# Nanobody substitutions against a SnoaL-like protein

A leucine on a strand of the target, a SnoaL-like domain-containing protein from Chloroflexota, lay amid hydrophobic side chains from the starting nanobody.

Target sequence: MDDQSPEAIVRAFVDHVNGGNLAGIASLLSDDIVFIDASGNVHRRDKSFMAGYLAQFPEYRIHVHGILLSGNGVAIIGQTTGSHVSPQVEANETIVWAAEVRDGLIAEWRIYAESE

Starting nanobody: DVQLVESGGGLVQPGGSLRLSCAASGRISRINIMGWFRQAPGKEREFVVAILVGPGADDAVSLEGRFTISRDNAKNTVYLQINSLRPEDTAVYYCASPNLKRIKGGDFKDLFDYWGQGTLVTVSS

That residue, target Leu68, met the binder's Ile33 in CDR1 and Phe108, Leu111 and Phe112 in CDR3. CDR3 also reached target His65, Ile77 and Thr94, while CDR1 and CDR2 rested against target Tyr112. All structures and outcomes here were computed, and none was measured in an experiment. Substitutions were made in the binder, always on the working design, meaning the best one so far.

1. Changing arginine 30 to histidine and leucine 100 to tyrosine was predicted to be strongly deleterious. Arg30 in CDR1 had no stable partner, but Leu100 in CDR3 had lain against target Ile77 and Thr94. No reliable binding pose emerged. An aromatic ring may have been too bulky there, although neither substitution was tested alone.

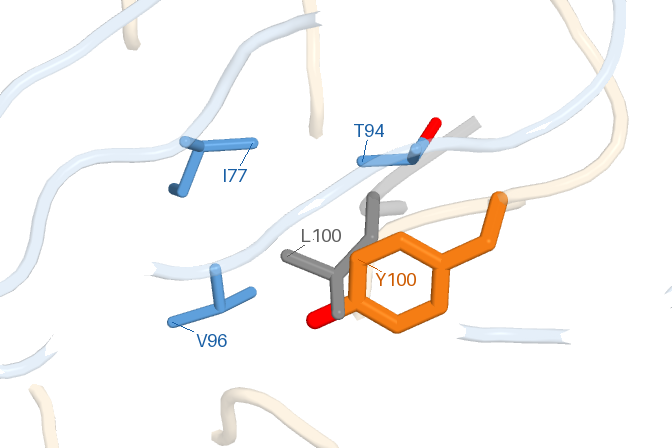
Leucine 100 to tyrosine, with the old side chain gray, the new one orange, and target Ile77, Thr94 and Val96 blue. The close-ups each come from a single predicted structure, whose polar contacts are dashed; the text counts only contacts that most of the models share.

2. Glycine 56 to leucine, in CDR2, made predicted binding much weaker. The glycine had only grazed target Arg110 and Tyr112, yet the variant could not be placed with confidence. The loop probably needed glycine's small size or backbone freedom.

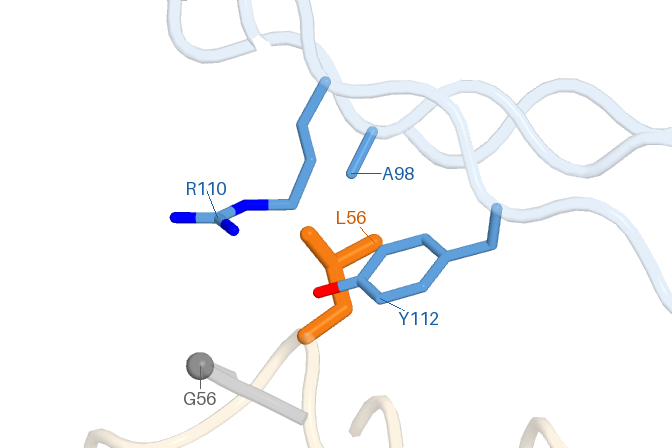
Glycine 56 to leucine, overlaid on the earlier pose beside target Ala98, Arg110 and Tyr112.

3. A design combining leucine 100 to phenylalanine, glycine 106 to alanine and leucine 111 to tyrosine was strongly disfavored by the calculation. Leu100 had contacted target Ile77 and Thr94, Gly106 had brushed target His65, and Leu111 had covered target Gly66 and Leu68. The pose became uncertain, perhaps because rigid rings fitted poorly where the leucines had been.

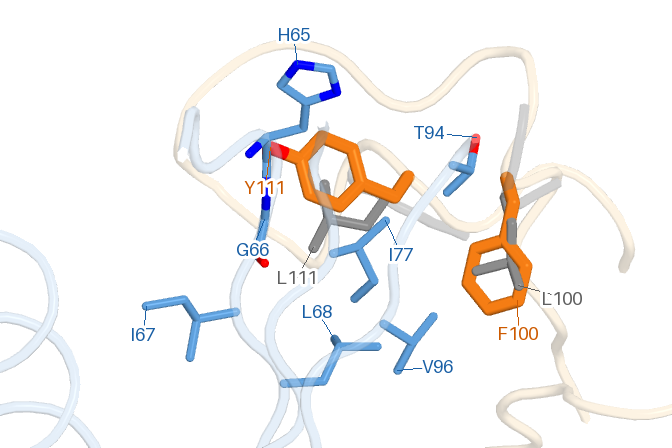
Leucine 100 to phenylalanine and leucine 111 to tyrosine, overlaid on the earlier pose near target Leu68, Ile77 and Thr94.

4. Leucine 100 to isoleucine was predicted to be beneficial and entered the working design. Ile100 stayed against target Ile77 but gave up the packing and hydrogen bond with target Thr94. Binder Lys101 gained a hydrogen bond to the backbone of target Ser115, while binder Leu111 left target Gly66. Branching closer to the backbone may have reseated the loop without adding bulk.

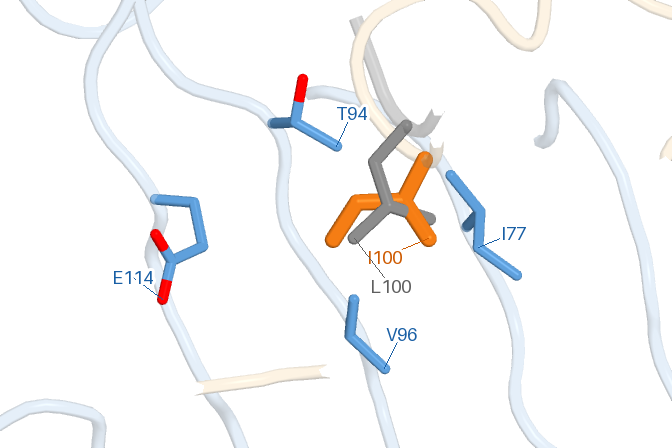
Leucine 100 to isoleucine, among target Ile77, Thr94, Val96 and Glu114.

5. With glycine 106 to threonine, predicted binding was much weaker. The glycine had no lasting contact, and threonine only skimmed target Arg11. Binder Arg30 lost its salt bridge to target Glu114, binder Ala50 its backbone bond to target Gly71, and binder Pro55 its contact with target Tyr112. This suggested that the disturbance had spread beyond CDR3.

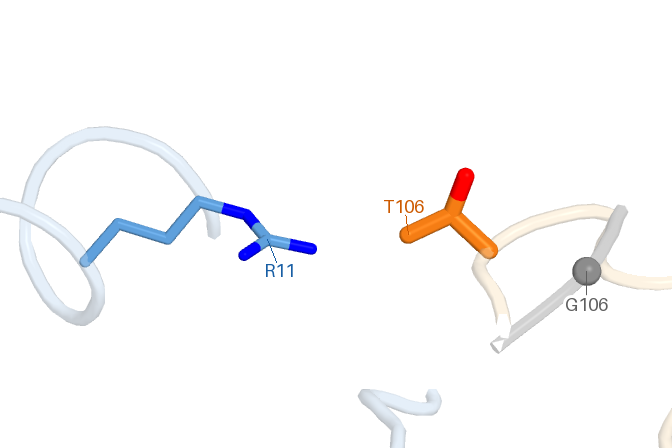
Glycine 106 to threonine near target Arg11, with the earlier binder overlaid on the new pose.

6. Together, lysine 104 to arginine, glycine 105 to serine and glycine 106 to threonine were predicted to be highly deleterious. Each new residue merely brushed target His65, and the backbone hydrogen bond that Gly105 had made to it disappeared. Binder Phe47 gained contact with target Leu68, but binder Arg30 again lost its salt bridge.

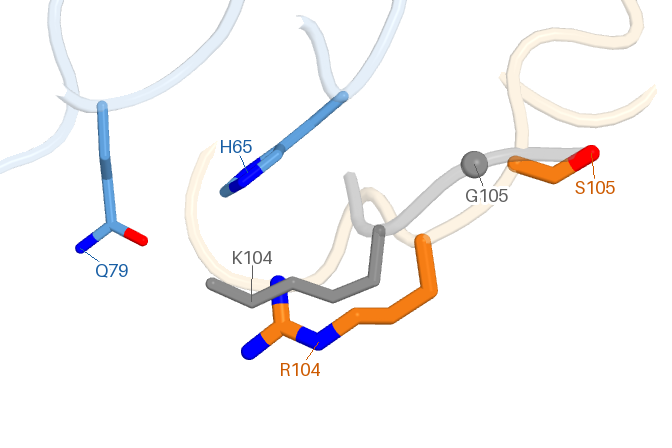
Glycine 105 to serine and lysine 104 to arginine, beside target His65 and Gln79.

7. Lysine 104 to arginine alone was disfavored. Lysine had hardly reached target His65, whereas arginine lay against it and formed a hydrogen bond. However, binder Leu52 lost its hydrogen bond to target Ser70, and binder Pro55 left target Tyr112. Rearrangement around CDR2 may have outweighed the local gain.

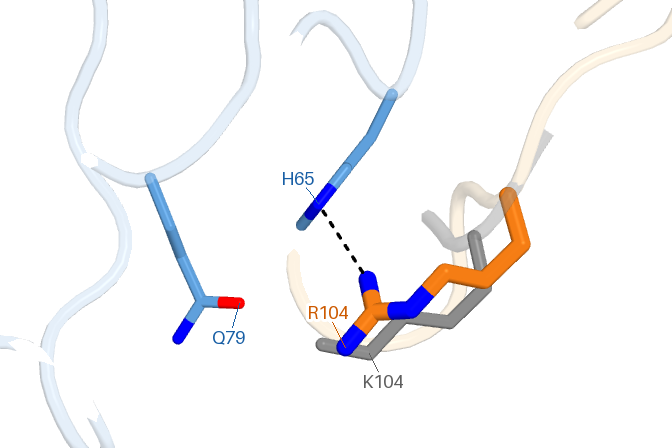
Lysine 104 to arginine, beside target His65 and Gln79.

8. Asparagine 99 to aspartate, glycine 106 to threonine and phenylalanine 108 to proline were jointly favored, and all were carried forward. Position 99 remained without a partner, Pro108 preserved the contact with target Leu68, and Thr106 now rested on target Ile67. The binder's framework Phe47 also met target Leu68 and Ser70. Since threonine alone had been disfavored, its companions may have reshaped the loop to accommodate it.

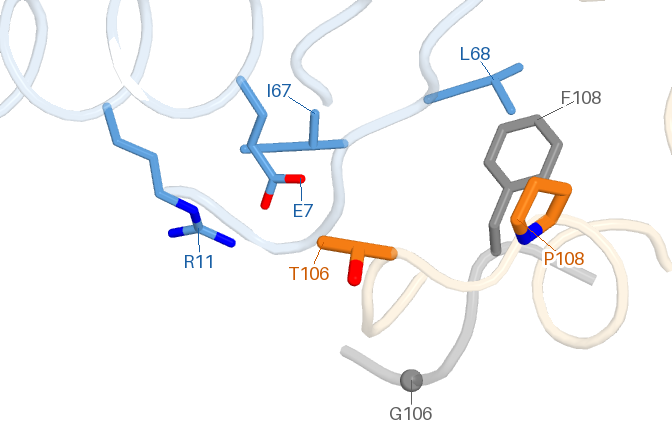
Phenylalanine 108 to proline and glycine 106 to threonine near target Ile67 and Leu68, with the earlier binder overlaid on the new pose.

9. Changing isoleucine 31 to lysine, isoleucine 33 to methionine and isoleucine 100 to leucine greatly weakened predicted binding. Ile31 had spanned target Val96, Tyr112, Ala113 and Glu114. Lysine kept only the tyrosine and bonded to the backbone of target Ala38. Met33 added contact with target Leu68 and Leu100 hydrogen-bonded to target Thr94, but the binder shifted and its Gly105 lost backbone pairing with target His65 and Ile67. A charge may have been a poor match for the largely nonpolar patch under position 31.

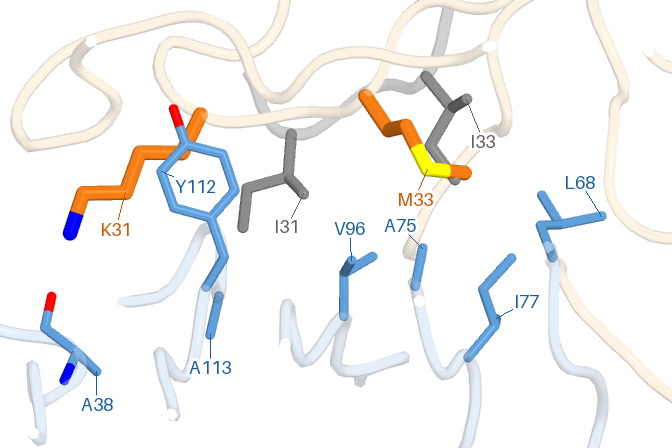
Isoleucine 31 to lysine and isoleucine 33 to methionine, with target Ala38, Leu68, Ile77, Val96 and Tyr112.

10. Glycine 105 to serine was predicted to be deleterious. Backbone hydrogen bonds to target His65 and Ile67 gave way to glancing contact with target His65 and Gly66. In this version of the loop, serine apparently could not hold the geometry needed to pair with the strand.

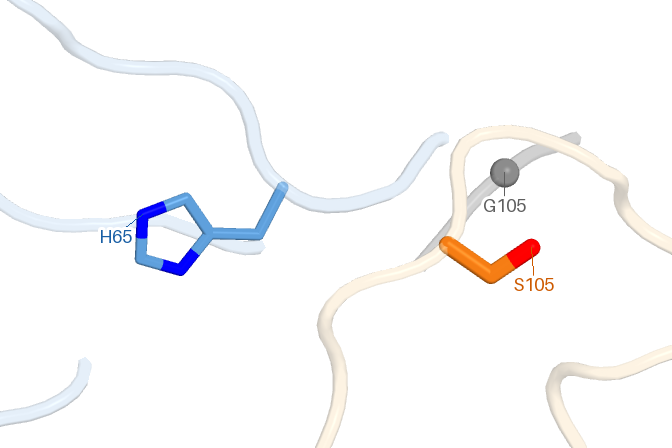
Glycine 105 to serine, beside target His65.

11. The combination of alanine 57 to serine, isoleucine 100 to tryptophan and glycine 105 to isoleucine was heavily disfavored and left no dependable pose. Ala57 had only skirted target Arg110 and Tyr112, whereas Ile100 had sat on target Thr94 and Gly105 had paired with the target strand. Added bulk at either CDR3 position was a plausible cause.

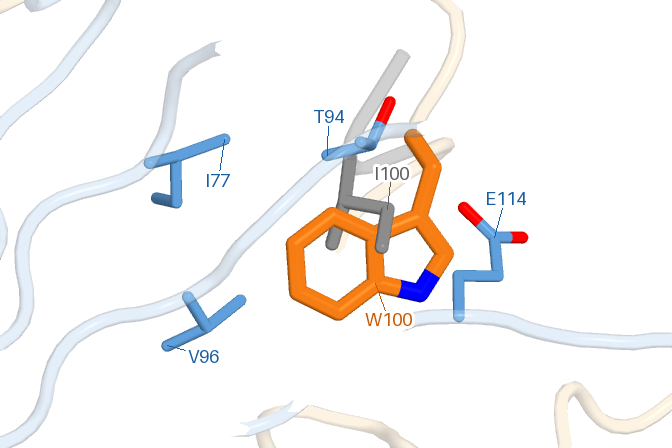
Isoleucine 100 to tryptophan, among target Ile77, Thr94, Val96 and Glu114.

12. Lysine 104 to arginine with leucine 111 to isoleucine strengthened predicted binding, and both joined the working design. Arg104 turned a faint touch on target His65 into packing, while Ile111 stayed on target Leu68. Arginine had been disfavored in design 7, so its effect probably depended on Ile111 or on the loop substitutions adopted since.

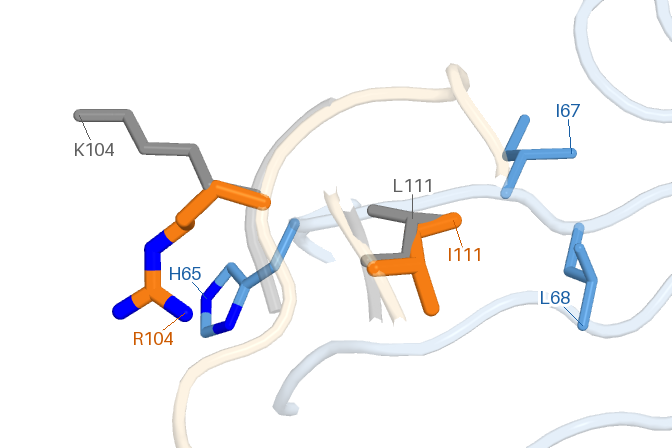
Leucine 111 to isoleucine and lysine 104 to arginine, along target His65, Ile67 and Leu68.

13. For isoleucine 103 to lysine, threonine 106 to leucine and phenylalanine 112 to glycine, the predicted effect was strongly deleterious. The old side chains had lain on target Ile77, Ile67 and Leu68, respectively, and their replacements made faint contact or none. Binder Phe47 also left target Leu68 and Ser70. Uncovering this hydrophobic surface likely explained the decline.

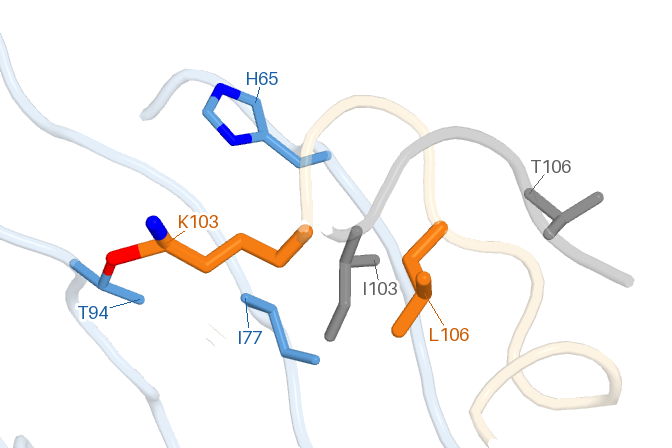
Threonine 106 to leucine and isoleucine 103 to lysine near target His65, Ile77 and Thr94, with the earlier binder overlaid on the new pose.

14. Isoleucine 33 to arginine plus proline 108 to glutamate was sharply disfavored by the calculation, which found no convincing pose. The original residues had covered target Ile77 and Leu68. Burying charges against such nonpolar side chains costs favorable interactions with water, which may have been the difficulty.

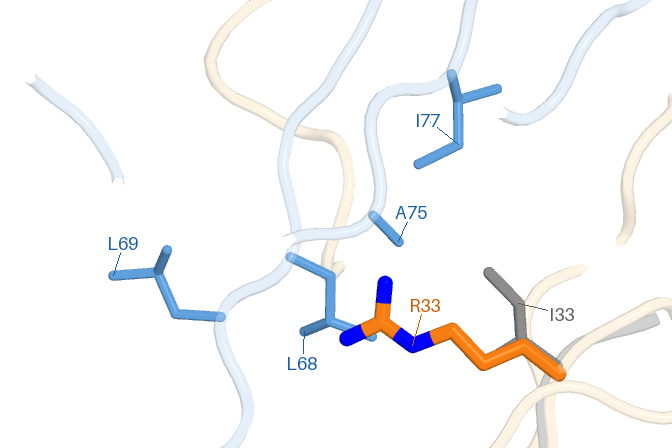
Isoleucine 33 to arginine, overlaid on the earlier pose near target Leu68, Ala75 and Ile77.

15. Serine 29 to asparagine, leucine 52 to isoleucine and glycine 105 to serine were together predicted to be beneficial and were kept. Position 29 lost a faint contact with target Glu114, and Ile52 covered target Val96, Ala98 and Tyr112 as leucine had. Unlike in design 10, Ser105 retained the backbone bonds to target His65 and Ile67, and binder Arg104 gained a hydrogen bond to that histidine. The altered surroundings may have made room for serine, but no single substitution could be credited.

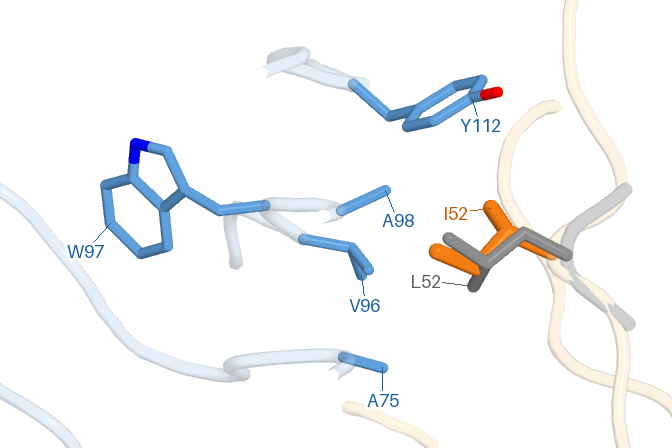
Leucine 52 to isoleucine, against target Val96, Ala98 and Tyr112.

Design 15 was the best overall, with a confidently modelled interface and much stronger predicted binding than the starting nanobody. It carried the new residues Asn29, Ile52, Asp99, Ile100, Arg104, Ser105, Thr106, Pro108 and Ile111.

Final sequence: DVQLVESGGGLVQPGGSLRLSCAASGRINRINIMGWFRQAPGKEREFVVAIIVGPGADDAVSLEGRFTISRDNAKNTVYLQINSLRPEDTAVYYCASPDIKRIRSTDPKDIFDYWGQGTLVTVSS

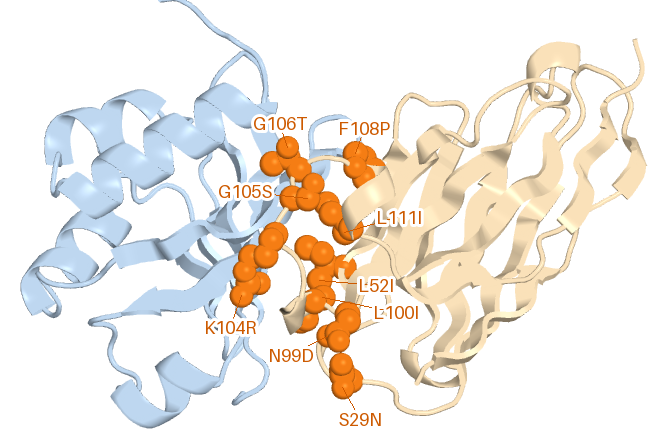
The final complex, with the target pale blue, the binder pale orange and the side chains that differ from the start as orange spheres.

The predictions favored nonpolar cover across the target's strands. Binder Phe47, Pro108, Ile111 and Phe112 surrounded target Leu68. Binder isoleucines at 33 and 103 covered target Ile77, those at 31 and 52 covered target Val96 and Tyr112, and the one at 100 met target Thr94. Alongside this packing, the favored CDR3 paired its backbone at 105 with target His65 and Ile67, flanked by arginine at 104 and threonine at 106.

The calculation disfavored leucine at binder position 56, as well as designs with aromatic rings at 100 or charges at 31, 33, 103 or 108, although those rings and charges were tried only in combinations. Binder Arg104, Ser105 and Thr106 were each disfavored alone yet retained in company, so the predictions favored them only when the surrounding sequence suited them.